# Replacements in a nanobody against 7,8-dihydroneopterin aldolase

Target, 7,8-dihydroneopterin aldolase from Pseudomonadota: MSPMDDVVFIDGLRTQALIGVYDFERNGPQPLVFDVEMTMDTRAAGSSDALGDTVDYAVVAQTIEQLCAGSAFALVEALAETIAAHLLRAFPIRTVALRVTKPQAVPAARGVGVRIVRHAA

Starting nanobody (VHH): QWQLVESGGGLVQAGGSLRLSCTASGFTSILHFMAWYRQTAGNEREWVAFITSSGITKYAKSVKGRFTISRDNAKNTVYLQMNSLKPEDTAVYYCATSGDGDDGDTIKTYWGQGTPVTVSS

Predicted structure:
């Protein structure tokens, strides 16, 4: 694995969003779970011990929470695209892998959702 | 054993105010999300407002500008300040939270028993 494939990650970020096509989904928010991997070279931060040389995952998590609170998409795919595009624009990351899970949408499943990978231009 | 205990419901004249409280106890983890729902007989529960542990809030359109949700994380208590009450606000109000299920792998919604609110014209 090359140094440019280092990852800053967030596992299991719990949020709430209005999401879905069905009337019962439009009547209130439902839980969403995000798993986020952001690729960058972490060697600079490892050498400097400076927050300015890495991606602040606390700010990323807050950004995702705010985007979820302000959204009303029908599809998790659309929410995922919006969040990925925002993260790539707002943070110095090369690639984002974003998994959005609806943990309650299919009771027989532990969760259903989408995983996307997007690259900076 | 976990508990969600609502209080503050009652009878009030239209234009009046009530403040609901919900205290959570016996949960083994931090409650990242707390919400209020309401229900009239024969209808689905309707989401009213939520607040995250970081303080992000969202309101249903029908109550925005009239209701305020807040929380005290140290006490695991959520509040709903209801102003300018209308007869259509008459319902049983439920506190809800999302947390880990018994197996630790699922996300479950936990409900209180409800507190009735009647707004007379």
């Amino acid at each position: 694995m090359s140094p440019m494939d280092d990852v800053v990650f967030i596992d299991g970020l719990r949020t709430q969003a209005l999401i879905g096509v069905y009337d019962f989904e439009r009547n209130g928010p439902q839980p969403l779970v995000f798993d986020v991997e952001m690729t960058m070279d972490t060697r600079a931060a490892g050498s400097s011990d400076a927050l300015g040389d890495t991606v602040d995952y606390a700010v990323v998590a807050q950004t995702i929470e705010q985007l979820c609170a302000g959204s009303a998409f029908a599809l998790v795919e659309a929410l995922a695209e919006t969040i990925a595009a925002h993260l790539l624009r707002a943070f110095p990351i090369r690639t984002v892998a974003l998994r959005v899970t609806k943990p309650q949408a299919v009771p027989a499943a532990r969760g259903v959702g989408v995983r996307i990978v997007r690259h900076a231009a | 054993q976990w508990q969600l205990v609502e209080s503050g419901g009652g009878l009030v004249q239209a234009g009046g105010s009530l403040r609901l409280s919900c205290t959570a106890s016996g949960f083994t983890s931090i409650l990242h999300f707390m919400a209020w729902y309401r229900q009239t007989a024969g209808n689905e529960r309707e989401w009213v407002a939520f607040i995250t542990s970081s303080g992000i809030t969202k309101y249903a359109k029908s109550v925005k500008g009239r209701f305020t949700i807040s929380r005290d994380n140290a006490k695991n208590t959520v509040y709903l300040q209801m102003n300018s009450l209308k007869p259509e606000d008459t319902a049983v109000y439920y506190c809800a939270t999302s947390g880990d299920g018994d197996d630790g792998d699922t996300i479950k919604t936990y409900w209180g028993q409800g507190t009735p609110v009647t707004v007379s014209s």

Numbering is sequential along each chain, with no antibody scheme. Every structure and every effect on binding described here comes from calculation, not from measurement.

The target's site includes a strand bearing Arg14 and Gln16, a helix bearing Glu65, Gln66 and Ala69, and loops around Pro29, Pro31, Gln104 and Arg110. At the start, binder Phe33 in CDR1, Trp47 in the framework and Phe50 in CDR2 together cover target Gln16, Gly28 and Pro29. Other CDR2 residues lie along the helix, while CDR3 reaches the strand and nearby loops.

## The three CDRs

Round 1 combines S54N and I107V, and predicted binding is far weaker than for the starting design. Binder Ser54 originally hydrogen-bonds to target Glu65. Binder Ile107 rests against target Arg14, Pro31 and Pro103, with its backbone hydrogen-bonded to Gln104. The variant cannot be placed reliably on the target, so its contacts are unknown. Either the longer polar side chain or the lost methyl group could be responsible.

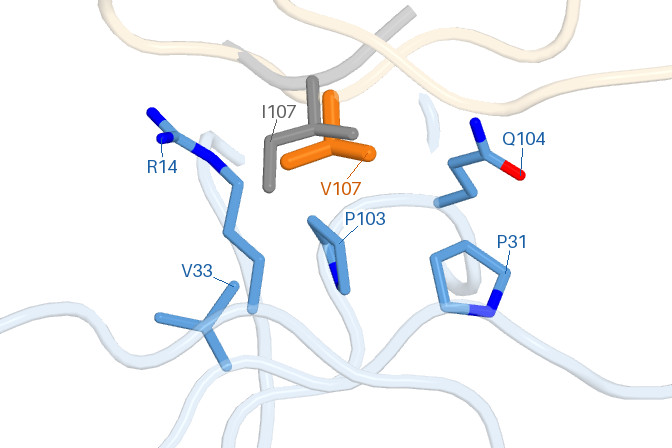
Binder I107V near target Arg14, Pro31, Pro103 and Gln104, with the old side chain gray, the new one orange and target residues blue. Dashes in these pictures mark polar contacts in a single prediction; the text goes by what most predictions agree on, which may be fewer bonds.

Round 2 makes D100Q and D105Y, giving what is expected to be a much weaker binder. The binder's Asp100 and Asp105 form salt bridges with target Arg14 and Arg110, respectively, and both replacements are uncharged. No dependable complex emerges. Removing the charges opposite two arginines is a plausible cause, though the bulk of tyrosine may also matter.

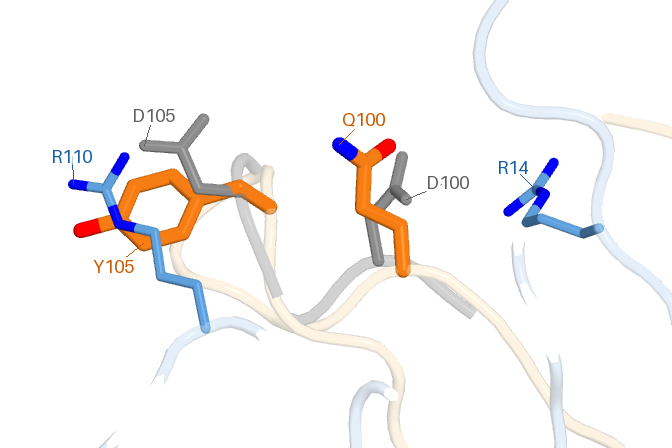
Binder D100Q and D105Y with target Arg14 and Arg110.

In round 3, F33I alone makes predicted binding far weaker. The binder's phenylalanine ring lies against target Gln16, whereas the isoleucine variant has no trustworthy binding position. Isoleucine branches next to the backbone and is neither flat nor polar, so it may be a poor fit against this strand.

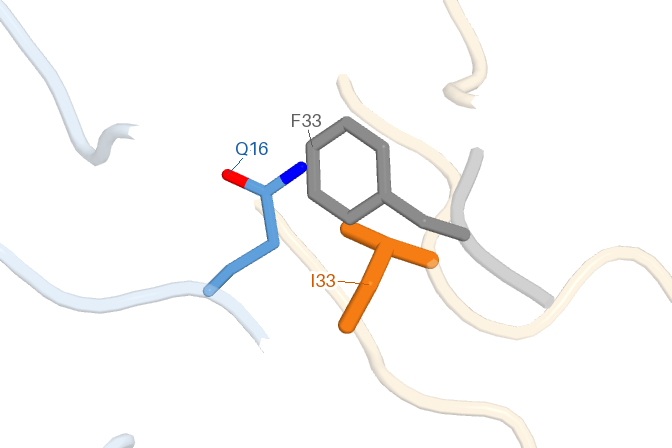
Binder F33I beside target Gln16.

Round 4 pairs K58W with D105W, and predicted binding is much weaker. Binder Lys58 touches target Ala69 and hydrogen-bonds to the backbone of Ala69 and Ser71, while binder Asp105 pairs with target Arg110. Rigid, neutral indoles seem unlikely to reproduce these interactions, although the variant's placement is too uncertain to show it. The starting design remains the running best.

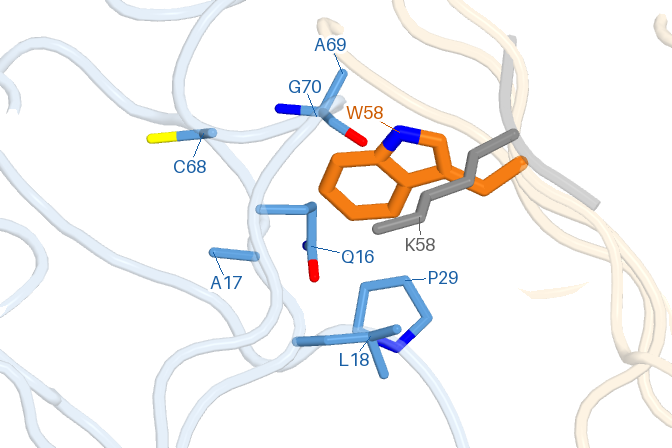
Binder K58W among target Gln16, Leu18, Pro29, Cys68 and Ala69.

## The helix end and the Gln16 patch

Round 5 introduces K58R and S98D. This design is expected to be a stronger binder and becomes the running best. Binder Arg58 keeps the hydrogen bonds to the backbone of target Ala69 and Ser71, and now lies against Leu18 instead of Ala69. Binder Trp47 also gains contact with Leu18. Binder Asp98 hydrogen-bonds to target Gln16, as the serine does.

Backbone carbonyls are often left exposed where a helix ends, and arginine's broad, positive group suits them well. That makes Arg58 a reasonable explanation, but this round cannot separate the two replacements.

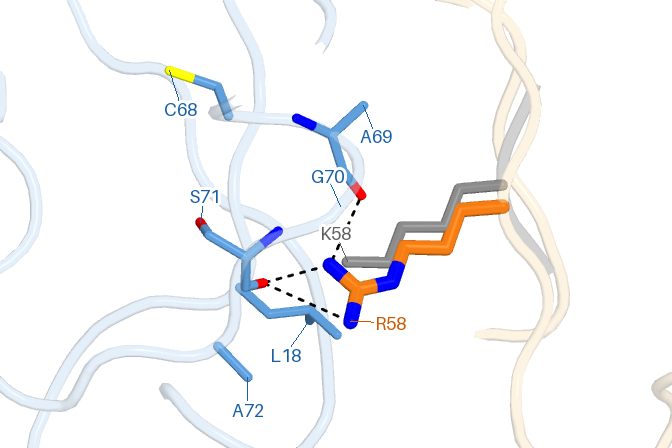
Binder K58R with target Leu18, Cys68, Ala69 and Ser71.

Round 6 tests D105T, which leaves predicted binding about the same. Binder Asp105 loses its packing and salt bridge with target Arg110, and threonine finds no lasting partner. The bridge apparently contributes little, perhaps because water competes for both charges. The running best keeps Asp105.

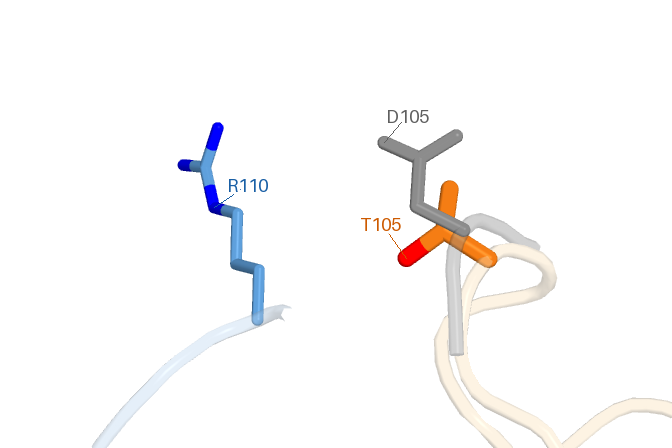
Binder D105T beside target Arg110.

With F33N and D98S in round 7, predicted binding is essentially unchanged, and neither replacement is carried forward. Binder Phe33 covers target Gln16 and Pro29 in the running best, while Asn33 keeps only Gln16. Binder Ser98 lacks the aspartate's hydrogen bond to Gln16 and just grazes target Pro31. Elsewhere, hydrogen bonds appear from the backbone of binder Arg45 and Trp47 to target Asn27, and from binder Ser53 to target Glu65. These gains may offset the losses.

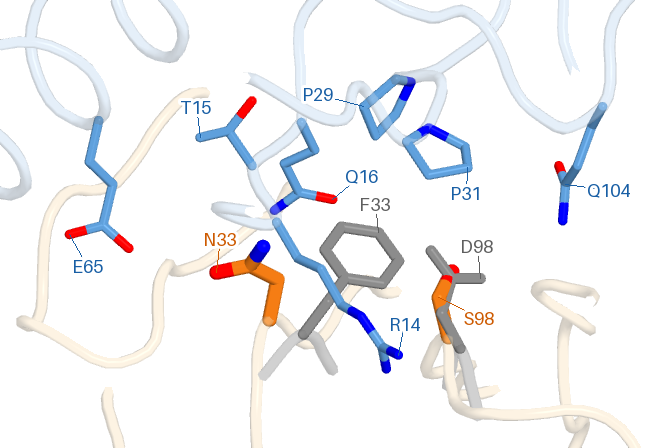
Binder F33N and D98S near target Arg14, Gln16, Pro29 and Pro31.

Round 8 combines F33L and R58G, and the result is expected to be a far weaker binder. It has no reliable bound arrangement. Glycine removes the side chain that reaches target Leu18 and the backbone of Ala69 and Ser71, while leucine replaces the ring over target Gln16 and Pro29. Leucine may share isoleucine's poor fit at binder position 33, but losing the arginine could be enough by itself.

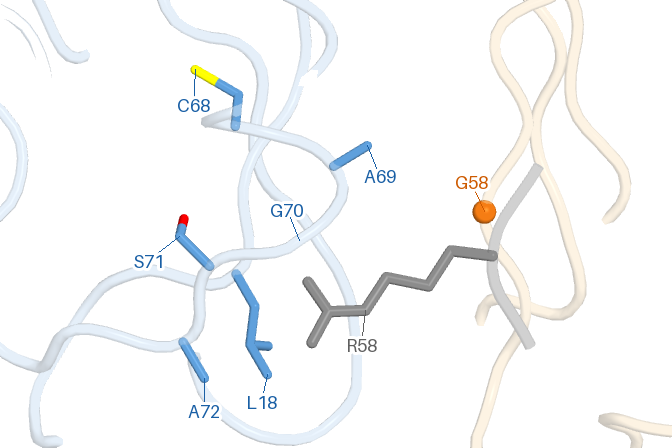
Binder R58G with target Leu18, Ala69 and Ser71.

## Along the Arg14 to Gln16 strand

Round 9 makes the single replacement D98Q, and predicted binding is weaker. Binder Gln98 retains the hydrogen bond to target Gln16 and adds packing against Pro31, so the contacts do not explain the decline. An extra contact is no guarantee of improvement, and Asp98 stays.

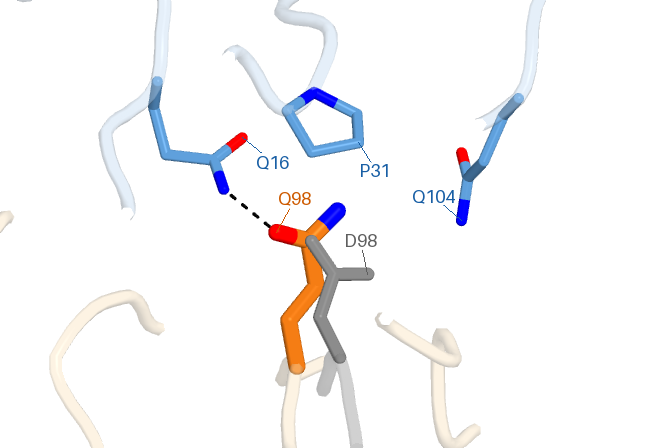
Binder D98Q near target Gln16, Pro31 and Gln104.

The D100A variant of round 10 is expected to be a weaker binder. The salt bridge from binder Asp100 to target Arg14 gives way to a faint touch from alanine. Set beside round 6, this suggests that the two salt bridges are unequal, with the one to Arg14 mattering more than the one to Arg110. Asp100 is retained.

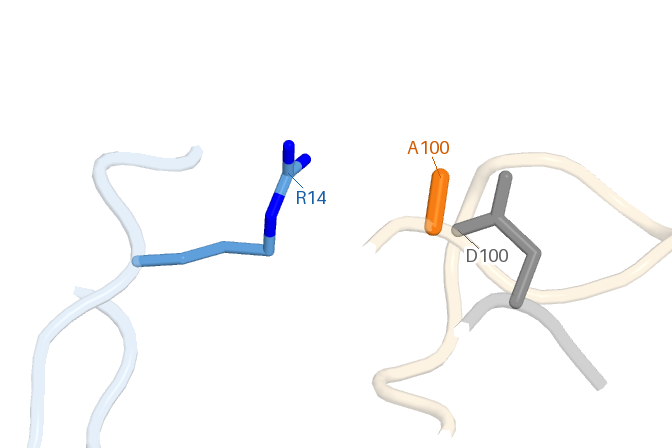
Binder D100A beside target Arg14.

Round 11 tries F50Y. Predicted binding is stronger, and Tyr50 joins Arg58 and Asp98 in the running best. Just before the replacement, binder Phe50 sits against target Pro29 and Ala69, whereas tyrosine sits against Gln16 and Pro29. Binder Arg58 gains a hydrogen bond to the backbone of target Cys68, and binder Trp47 loses its contact with target Leu18.

Tyrosine preserves an aromatic face for the proline while bringing a hydroxyl toward the polar strand. The benefit may come from that combination, from the adjustment around Arg58, or from both.

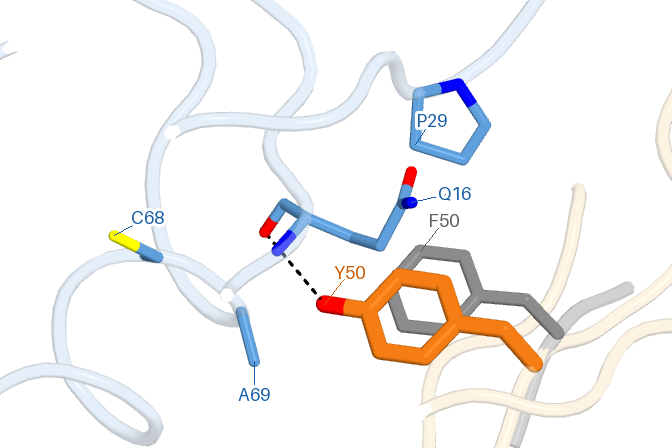
Binder F50Y among target Gln16, Pro29, Cys68 and Ala69.

## The helix face and the proline patches

In round 12, I56E and R58M together make predicted binding far weaker. Binder Ile56 lies across target Glu65 and Gln66. Glutamate keeps contact with Gln66 and hydrogen-bonds to it, but leaves Glu65, whose like charge may repel it. Binder Met58 preserves the packing against target Leu18 and Ala69 but cannot donate the hydrogen bonds to the backbone of Cys68, Ala69 and Ser71. Either replacement could account for the loss, and neither is kept.

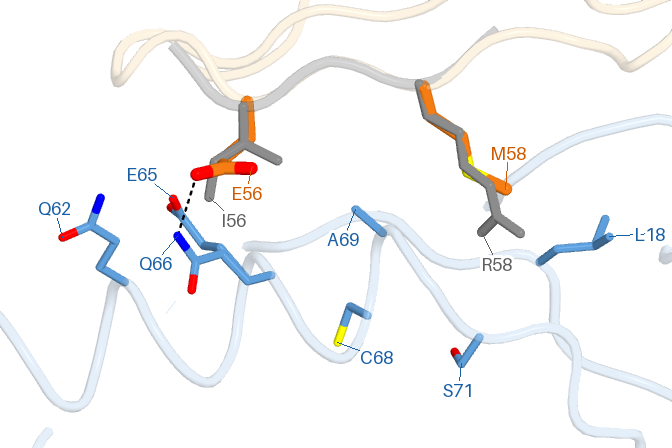
Binder I56E and R58M with target Leu18, Glu65, Gln66, Cys68, Ala69 and Ser71.

Round 13 pairs D98T with I107V, and the variant is expected to be a much weaker binder. Binder Thr98 only brushes target Gln16 and Pro31, without the aspartate's hydrogen bond. Binder Val107 still meets target Pro31 and Pro103 and keeps its backbone hydrogen bond to Gln104, but no longer reaches Arg14. Valine also features in round 1, which hints that isoleucine's extra reach matters, although neither round tests it alone.

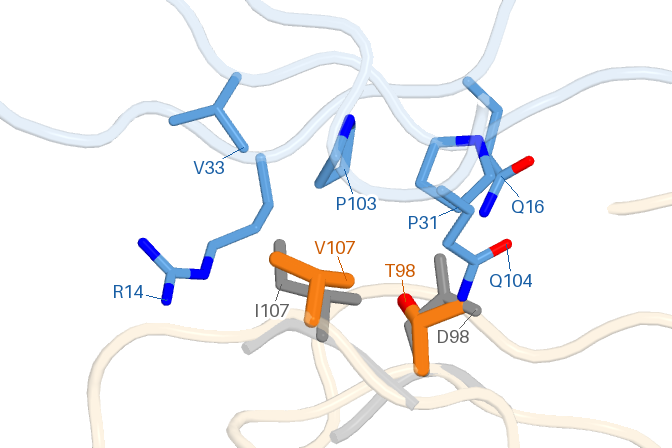
Binder D98T and I107V near target Arg14, Gln16, Pro31, Pro103 and Gln104.

Round 14 brings S54Q and K108Q, and predicted binding is weaker. Binder Gln54 gives up the serine's hydrogen bond to target Glu65 and leans on Gln62 instead, while binder Thr52 picks up a hydrogen bond to Glu65. Binder position 108 hardly meets target Gln104 as either lysine or glutamine. The visible change is therefore in CDR2, where a short donor may fit best, but an effect of K108Q cannot be excluded.

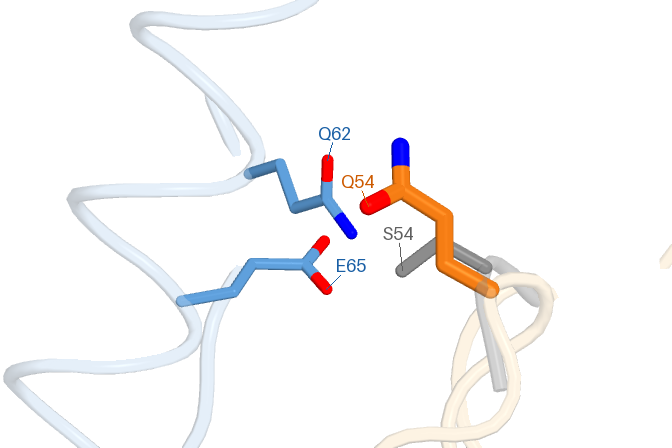
Binder S54Q beside target Gln62 and Glu65.

For Y50Q with I107Q in round 15, predicted binding is far weaker. Flexible amides replace both the ring against target Gln16 and Pro29 and the hydrocarbon against target Arg14, Pro31 and Pro103. The modelled complex is too uncertain to read new contacts from, but poorer nonpolar packing on the prolines is a plausible cost. The round 11 design remains the running best.

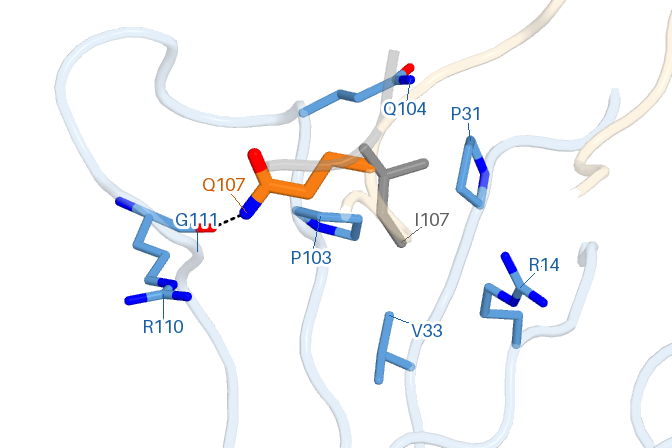
Binder I107Q among target Arg14, Pro31, Pro103 and Gln104.

## CDR1 and the edge of CDR3

Round 16 combines F33N and K108Y, giving a design that is expected to be a stronger binder, and both are kept. Binder Asn33 trades the ring's packing against target Gln16 for a hydrogen bond to the backbone of Arg14. Binder Tyr108, like the lysine, only skims target Gln104. Binder Asp105 stops packing against target Arg110 but retains the salt bridge.

A small amide can pair with a strand's backbone as isoleucine and leucine cannot. Still, Asn33 does not make this bond in round 7, where predicted binding is level. Its value may depend on its neighbors, and Tyr108 may contribute in ways the contacts do not show.

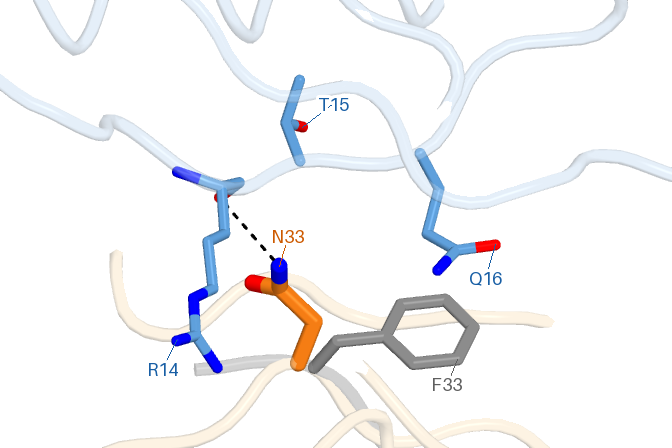
Binder F33N with target Arg14, Thr15 and Gln16.

## The whole interface

The best design overall comes from round 16 and carries F33N, F50Y, K58R, S98D and K108Y. It is expected to be a far stronger binder than the starting nanobody, and its interface is predicted with confidence.

Final nanobody: QWQLVESGGGLVQAGGSLRLSCTASGFTSILHNMAWYRQTAGNEREWVAYITSSGITRYAKSVKGRFTISRDNAKNTVYLQMNSLKPEDTAVYYCATDGDGDDGDTIYTYWGQGTPVTVSS

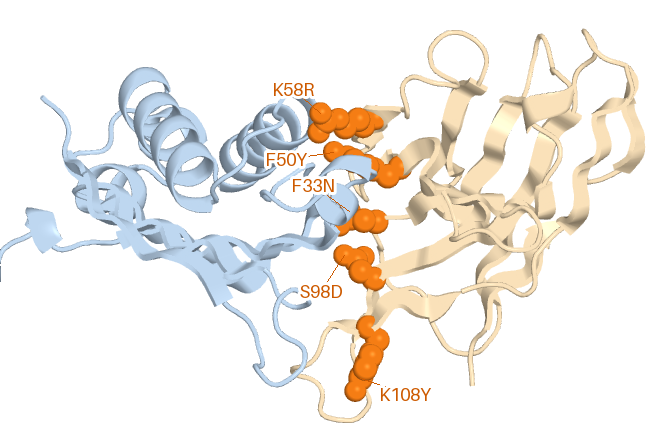
The final complex, with the target pale blue, the binder pale orange and side chains that differ from the start as orange spheres.

Along the target's strand and prolines, the predictions favor aromatic packing with well-placed polar groups. Single replacements support binder Tyr50, which covers target Gln16 and Pro29 and, in the final model, hydrogen-bonds to the Gln16 backbone. They also support an acidic residue at binder position 100 opposite target Arg14, and aspartate over glutamine at position 98, although Asp98 is not among the final contacts. Binder position 33 accommodates phenylalanine or asparagine.

At the helix, the predictions favor binder Arg58 donating hydrogen bonds to the target's backbone, a nonpolar Ile56 across the helix face, and small hydroxyl residues at 52 and 54 facing target Glu65. In CDR3, they favor Ile107 between target Arg14 and Pro103. These preferences are less certain, because positions 54, 56, 58 and 107 change only in paired replacements, and binder Trp47, Thr52 and Thr109 make contacts but are never varied. The salt bridge from binder Asp105 appears dispensable.

The predictions argue against isoleucine at binder position 33, glutamine at 98 and alanine at 100. More tentatively, they disfavor lengthening residue 54, placing an acid at 56, removing the positive donor at 58, and making residue 107 shorter or polar.